# Side-chain changes in a minibinder against a Streptomyces ANTAR protein

The target is an ANTAR domain-containing protein from Streptomyces, possibly just one domain of it.

Target sequence: MSGGAADESVELEQLRRAMETRPVIDQAKGVLMAAYSLTPDDAWTVLVTVSQHSNTKLNSVAEEIVASTQEGVVDGRLRSVIEAALKQLRSP

Its site is mostly helical, bringing together the stretch from Gln27 to Pro40, the segment from Ile65 to Gln70, the Gly72 to Val74 loop, and Arg79 and Ile82.

The binder is a helical miniprotein of 69 residues, starting from this sequence: SESPSELDPKTMLKNVKKQIKTADKEKMKHLIPVLELLIKNISKKFRSDFKALLAEAKEYLKELEEEEQ

Predicted structure:
Amino acid sequence: MSGGAADESVELEQLRRAMETRPVIDQAKGVLMAAYSLTPDDAWTVLVTVSQHSNTKLNSVAEEIVASTQEGVVDGRLRSVIEAALKQLRSP
Amino acid sequence: SESPSELDPKTMLKNVKKQIKTADKEKMKHLIPVLELLIKNISKKFRSDFKALLAEAKEYLKELEEEEQ
């Protein structure tokens, strides 16, 4: 009797999350590159900046951005934070 | 007059079309993986449009590579 069928479930979920999180970040970079004509490095900078400004985990920001391409709807707050990040990118 | 979502698939299709027309070789190398990614994740309504752009981008890249010699 192992100490946890629950422990195995948690490990599987954590592994599954880790594998899915990395592709979604790459997907969100691609979306930003297409939407705003960004280089890959600039798309990364926008993602990190949005995550910081919205106090939201990077993978969650990425998920919202990718989801917007499927529905054509983006949260107004997300859009405003993206626009602020784009302005900041132009200011260095 | 209000800002629609710039992340909307129709708007992205328009922006990518413009980028392909002005892209140098480096830009095209970035655009092709982006298009492949979008095709896998985009709404089915727009998938054939992005596939057509992908084919066009690949043809343009071949031409750009030939001109470089």
């Amino acid at each position: 009797m192992s100490g946890g069928a629950a422990d195995e479930s948690v490990e599987l979920e954590q592994l599954r999350r880790a594998m899915e999180t990395r592709p979604v970040i790459d997907q969100a970079k691609g979306v930003l590159m297409a939407a705003y004509s960004l280089t890959p490095d600039d798309a990364w900078t926008v993602l990190v900046t949005v995550s910081q400004h919205s106090n939201t985990k990077l993978n969650s920001v990425a998920e919202e951005i990718v989801a917007s391409t499927q529905e054509g709807v983006v949260d107004g707050r997300l859009r405003s934070v993206i626009e602020a990040a784009l302005k900041q990118l132009r200011s260095p | 007059s209000e800002s629609p979502s710039e992340l909307d698939p129709k708007t992205m299709l328009k922006n990518v079309k413009k980028q392909i027309k002005t892209a140098d070789k480096e830009k095209m190398k970035h655009l092709i993986p982006v298009l492949e990614l979008l095709i896998k994740n985009i709404s089915k309504k727009f998938r054939s449009d992005f596939k057509a752009l992908l084919a066009e981008a690949k043809e343009y890249l071949k031409e750009l590579e030939e001109e470089e010699q």

All structures and outcomes here come from computer predictions, and none is measured. Each mutant is built on and compared with the reference, the best design so far. The initial reference is the starting design, which has no reliable placement on the target.

## Proline 9 to histidine

This mutant ranks lower and is discarded. Position 9 lies in binder helix 1, but neither version docks reliably, so contacts cannot explain the drop.

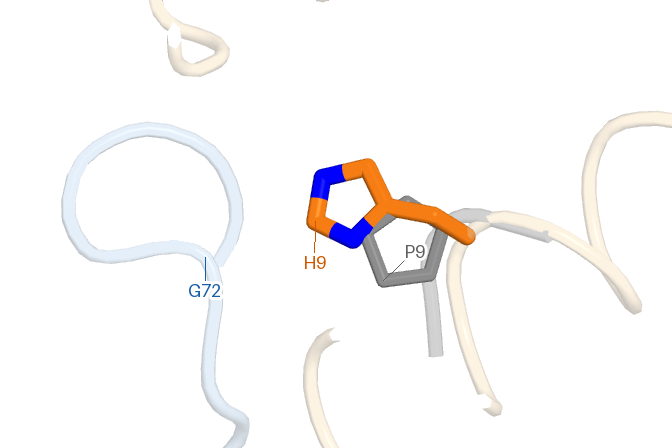
Proline 9 to histidine near target Gly72, with the old binder laid onto the new pose, the old side chain gray, the new one orange and target residues blue. Only one of the repeated predictions is pictured each time, with dashes for its possible hydrogen bonds; the text counts only contacts that most of the models share.

## Aspartate 8 to serine, glutamine 19 to methionine, tyrosine 60 to arginine

Predicted affinity is about the same. The changes fall in a binder loop, helix 1 and helix 3, respectively. Placement remains uncertain, and the reference stays.

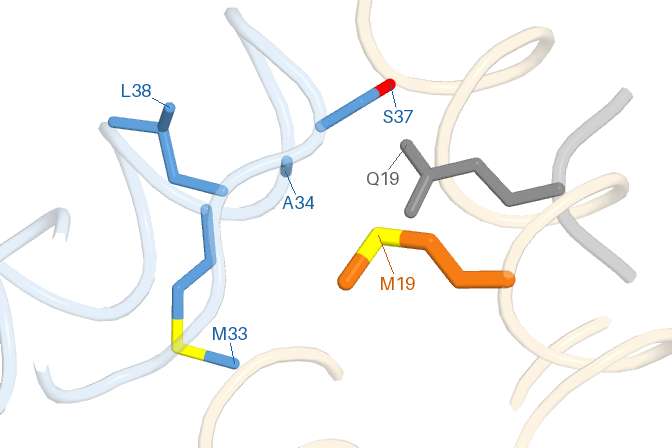
Glutamine 19 to methionine, with target Met33, Ala34, Ser37 and Leu38.

## Methionine 12 to phenylalanine

This change is expected to hurt and is dropped. A rigid ring replaces a flexible side chain in binder helix 1, but without a trustworthy pose the cause is unknown.

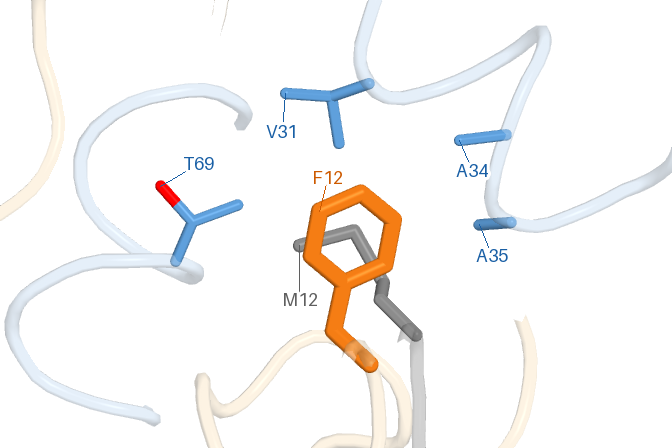
Methionine 12 to phenylalanine, with target Val31, Ala34, Ala35 and Thr69.

## Isoleucine 42 to threonine

The mutant ranks higher and becomes the reference. The binder now has a credible pose, although Thr42, in a loop, only grazes target Thr69. A smaller, more polar side chain may suit this peripheral position, but so faint a contact does not explain the gain.

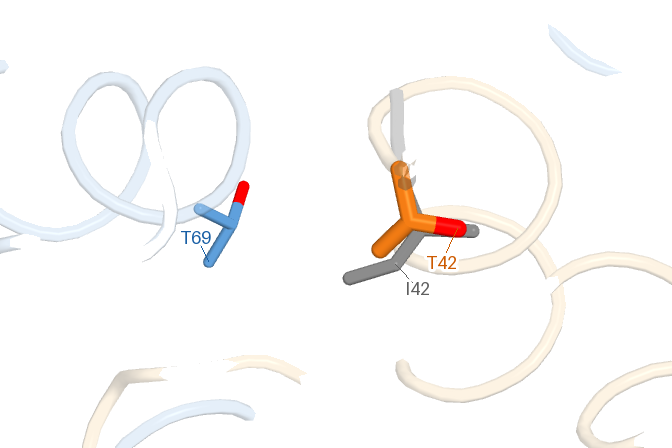
Isoleucine 42 to threonine beside target Thr69, with the old binder laid onto the new pose.

## Glutamine 19 to alanine

Predicted affinity is lower, so glutamine stays. From binder helix 1, Gln19 hydrogen-bonds to the backbone of target Met33 and Ala34 and rests against Ser37. Alanine keeps no stable contact, probably because it lacks both the reach and the amide.

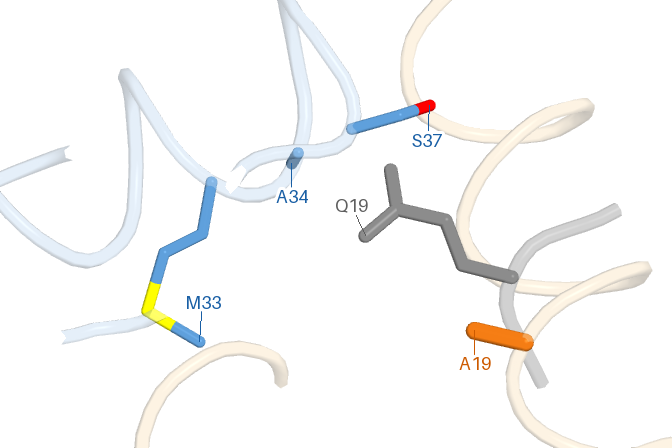
Glutamine 19 to alanine, with target Met33, Ala34 and Ser37.

## Serine 3 to glutamate, glutamine 19 to methionine, methionine 28 to threonine

The combination ranks about level and is not kept. Binder Met19 trades glutamine's hydrogen bonds for packing against target Met33. Loop position 3 loses a faint touch on target Arg79, and position 28 in helix 2 has no lasting contact either way.

Elsewhere, binder Leu7 gains target Val31, while binder Glu6 leaves target Tyr36. Nonpolar packing may substitute for hydrogen bonding at position 19, though the accompanying changes blur that inference.

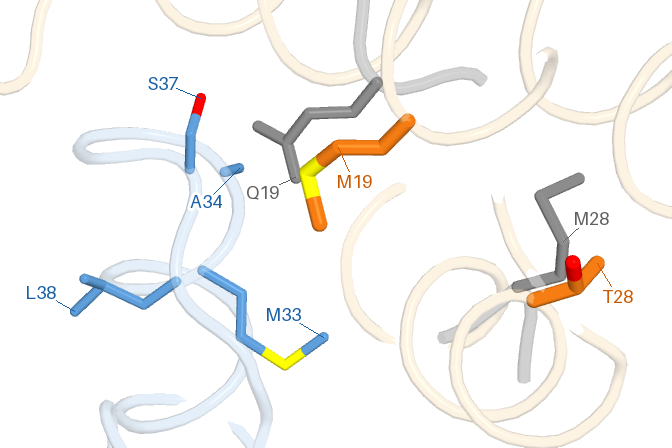
Glutamine 19 to methionine and methionine 28 to threonine, with target Met33, Ala34, Ser37 and Leu38.

## Lysine 29 to glutamate, glutamate 36 to serine, leucine 37 to phenylalanine

Together these helix 2 changes are expected to hurt, and the reference stands. Binder position 37 moves from target Met19 and Val66 to Gln27, Val31 and Val66. Position 36 switches from target Leu15 to Arg16, and the new Glu29 brushes target Leu15.

The pose shifts, bringing binder Ile32 and Pro33 onto target Leu12 and Leu15. Binder Met12 and Val34 lose target Ala34 and Val31, and binder Asn41 loses its hydrogen bond to target Thr69. These losses may outweigh the gains, but no single change can be blamed.

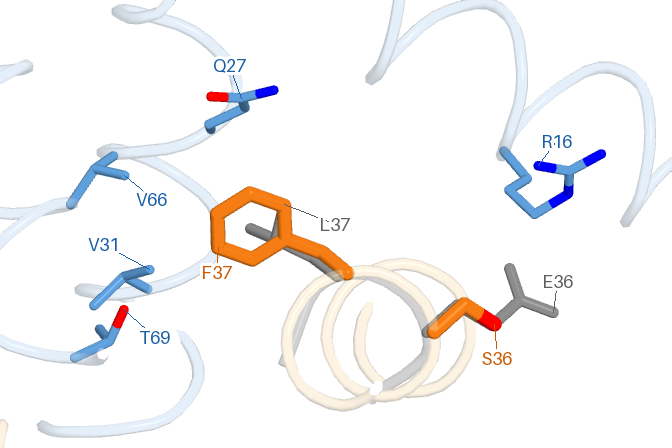
Leucine 37 to phenylalanine and glutamate 36 to serine near target Arg16, Gln27, Val31 and Val66, with the old binder laid onto the new pose.

## Lysine 27 to arginine

The ranking hardly moves, so lysine remains. In binder helix 2, Lys27 skims target Ser37 and Leu38, whereas arginine lies against Ser37 and hydrogen-bonds to the backbone of Met33 and Leu38.

As the pose shifts, binder Leu31 gains target Ala34, and binder Gln19 swaps its bond to target Met33 for one to Ser37. The added hydrogen bonds may merely offset the lost one and the cost of shedding water.

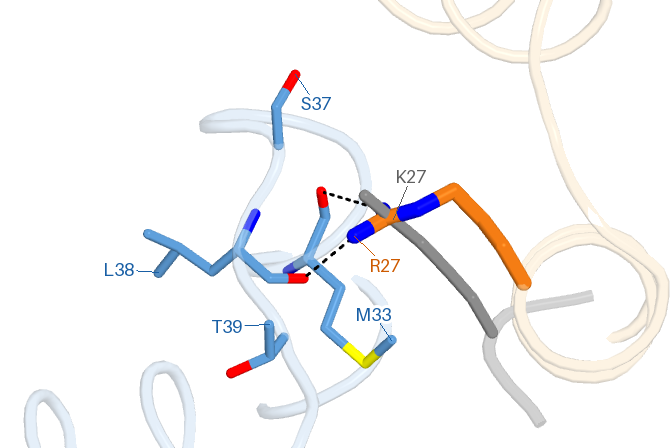
Lysine 27 to arginine, with target Met33, Ser37, Leu38 and Thr39.

## Leucine 7 to phenylalanine

Predicted affinity is higher, and Phe7 joins Thr42 in the reference. Leucine in this binder loop contacts only target Val74. The ring settles among target Val31, Ala35, Tyr36, Ile65, Ser68, Gly72 and Val73, and engaging this largely nonpolar pocket plausibly accounts for the gain.

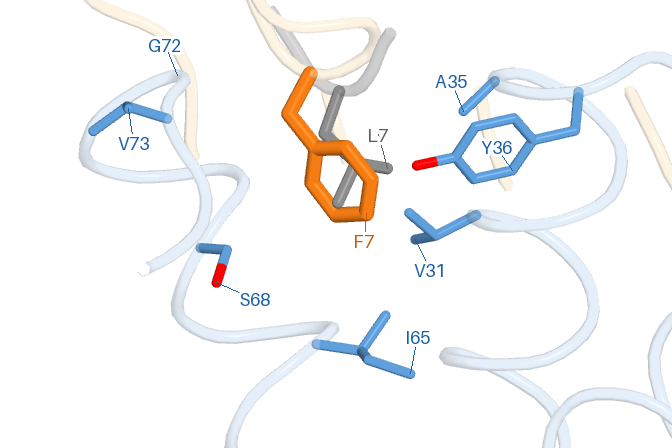
Leucine 7 to phenylalanine, with target Val31, Ala35, Tyr36, Ile65, Ser68, Gly72 and Val73.

## Phenylalanine 7 to valine

Valine ranks about the same, and phenylalanine is retained. The smaller residue contacts target Ser68, Gly72, Val73 and Val74. Binder Ser5 and Asn15 gain hydrogen bonds to the backbone of target Val74 and Ala34, while binder Glu36 and Leu37 lose target Leu15 and Met19.

Size alone therefore cannot explain position 7. Phenylalanine and valine both meet target Ser68, Gly72 and Val73, unlike leucine, so placement may matter more than bulk.

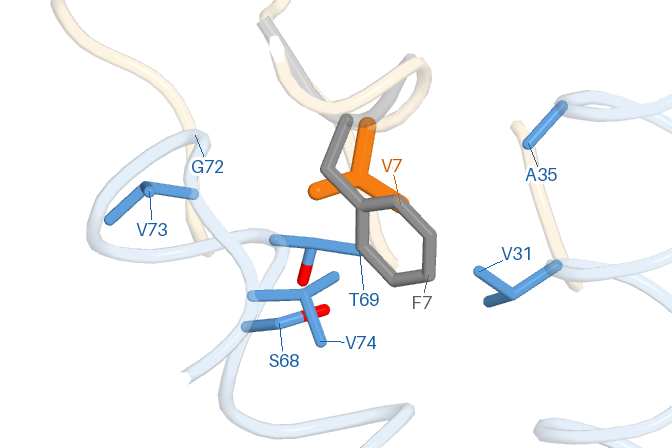
Phenylalanine 7 to valine, with target Val31, Ala35, Ser68 and Gly72 to Val74.

## Glutamate 6 to valine

This change is expected to be neutral and is left out. Either residue in this binder loop leans on target Ala35 and Tyr36. Valine removes a negative charge near target Glu83, but any relief may be cancelled as binder Phe7, Glu36 and Leu37 lose target Gly72, Leu15 and Met19, respectively.

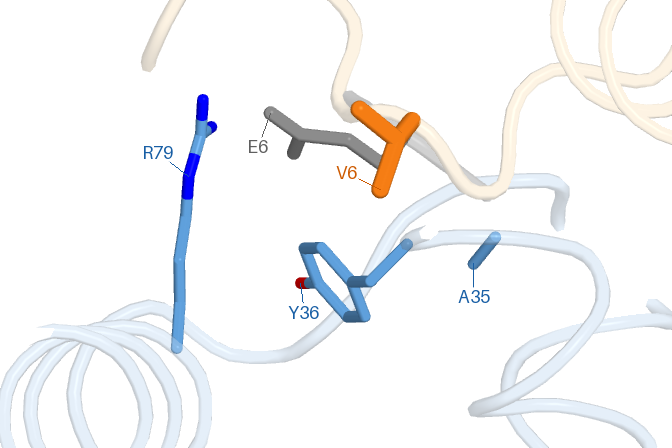
Glutamate 6 to valine, with target Ala35, Tyr36 and Arg79.

## Aspartate 8 to serine

Predicted affinity holds steady, as does the reference. This binder loop position hydrogen-bonds to target Gly72 from backbone to backbone, which probably explains why either side chain serves. Packing elsewhere shows both gains and losses.

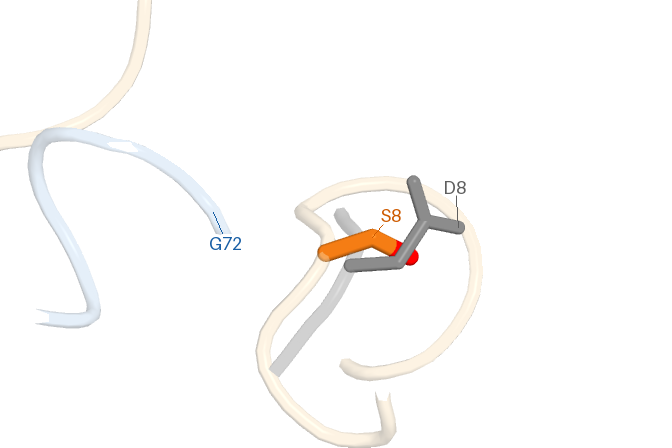
Aspartate 8 to serine, with target Gly72.

## Glutamate 6 to tyrosine, glutamine 19 to tyrosine, valine 34 to isoleucine

This mutant ranks lower and is set aside. Binder position 6 leaves target Ala35 and Tyr36 for Val74 and Arg79. Binder Tyr19 still touches target Ser37 but replaces glutamine's hydrogen bonds with one to the target Leu38 backbone. In helix 2, binder Ile34 adds target Gln27 to the existing Gly30 contact.

The pose shifts, and binder Ser5, Phe7 and Asp8 lose contacts at target Gly72 or Val73. The combined bulk may displace the binder's loop, though individual effects cannot be separated.

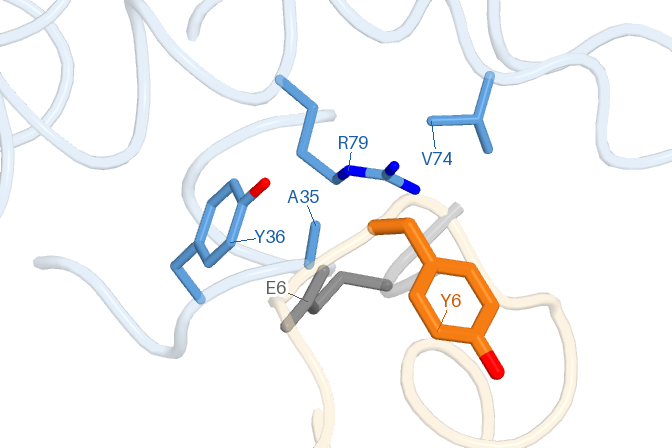
Glutamate 6 to tyrosine, with target Ala35, Tyr36, Val74 and Arg79.

## Serine 5 to arginine, asparagine 15 to aspartate, isoleucine 39 to valine

Predicted affinity is far lower, and the mutant, which no longer docks reliably, is rejected. In the reference, loop Ser5 touches target Val73, helix 1 Asn15 hydrogen-bonds to the target Ala35 backbone, and helix 2 Ile39 grazes target Leu12 and Leu15.

Aspartate cannot donate a hydrogen bond to a backbone carbonyl, and arginine may crowd the loop. Either could contribute, but neither is tested alone.

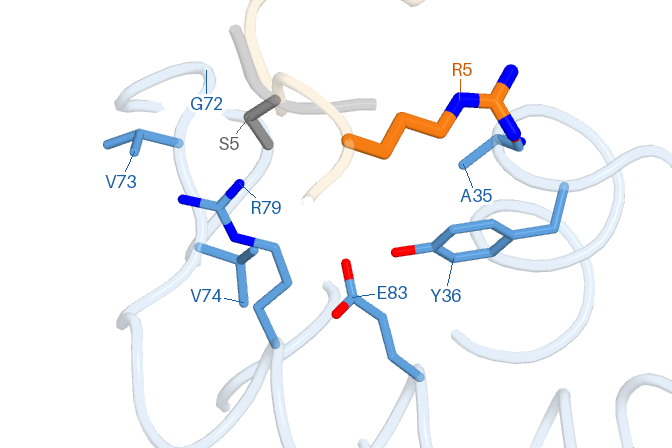
Serine 5 to arginine near target Gly72 to Val74, Arg79 and Glu83, with the mutant laid onto the earlier pose.

## Valine 34 to tyrosine

The mutant ranks far lower, so valine stays. From binder helix 2, Val34 sits against target Gly30, whereas the tyrosine version has no dependable pose. Glycine lets helices approach closely, likely leaving too little room for a large ring.

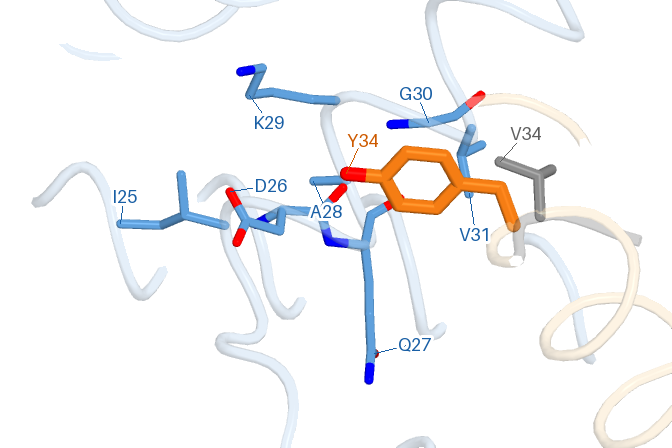
Valine 34 to tyrosine near target Ile25 to Val31, with the mutant laid onto the earlier pose.

## Glutamate 2 to proline, histidine 30 to glutamate, asparagine 41 to leucine

These changes are expected to help, and all are kept. In binder helix 2, Leu41 gives up asparagine's hydrogen bond to target Thr69, keeps packing against Thr69 and Gln70, and adds nonpolar Val66. Position 30 in the same helix retains target Pro40 but loses Met33. Loop position 2 has no stable contact before or after.

Binder Phe7 exchanges target Gly72 for Val74 and Ile82, and binder Met12 gains target Thr69. Binder Asp8 and Pro33 lose target Gly72 and Arg22. Better hydrophobic packing is a plausible cause, but credit belongs to the combination.

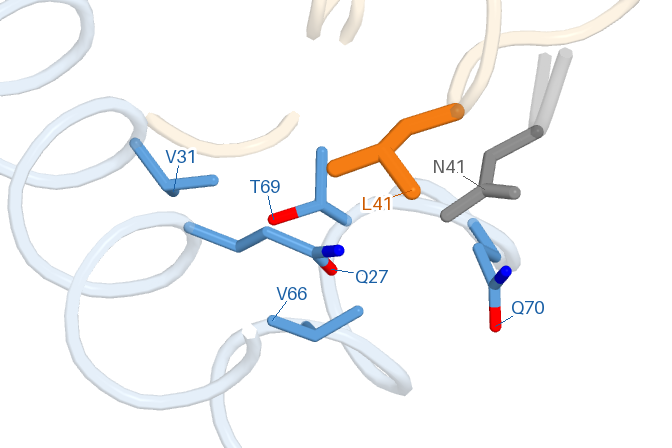
Asparagine 41 to leucine, with target Gln27, Val31, Val66, Thr69 and Gln70.

## The resulting design

This last mutant is the best overall, carrying Pro2, Phe7, Glu30, Leu41 and Thr42. It ranks far higher than the start and has a confidently predicted interface.

Final sequence: SPSPSEFDPKTMLKNVKKQIKTADKEKMKELIPVLELLIKLTSKKFRSDFKALLAEAKEYLKELEEEEQ

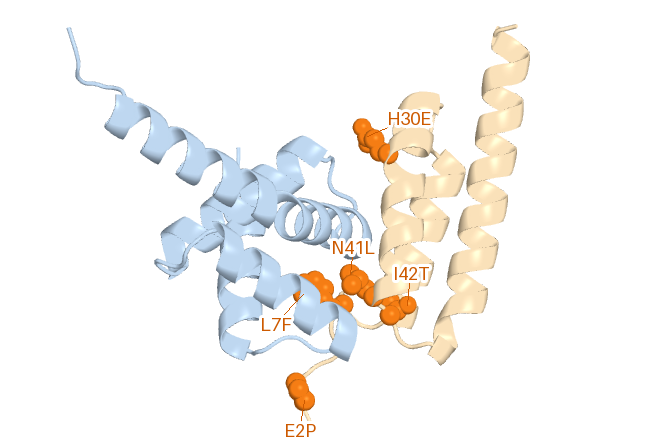
The whole final complex, with the target pale blue, the binder pale orange and side chains that differ from the start as orange spheres.

## What this target wants from a binder

The predictions favor a well-seated hydrophobic residue at binder position 7. Phenylalanine fills the pocket around target Val31, Ala35, Tyr36 and Ile65, though valine ranks similarly. Along binder helix 1, Met12 and Val16 cover target Ala35 and Ala34, while the amides of binder Asn15 and Gln19 bond to the target backbone. Position 19 appears to need reach, with methionine tolerated in combination.

Along binder helix 2, the favored arrangement puts compact Val34 and aliphatic Leu37 over target Gly30. Binder Leu41, against target Val66, is favored together with binder Pro2 and Glu30. Threonine is preferred to isoleucine at position 42 despite little contact.

The predictions argue against tyrosine at binder position 34 and alanine at 19 and, in the starting design, against histidine at 9 and phenylalanine at 12. Binder Arg5, Asp15, Tyr6, Tyr19 and Phe37 are suspect only as parts of combinations. Extra hydrogen bonds or removal of a like charge do not by themselves ensure higher predicted affinity.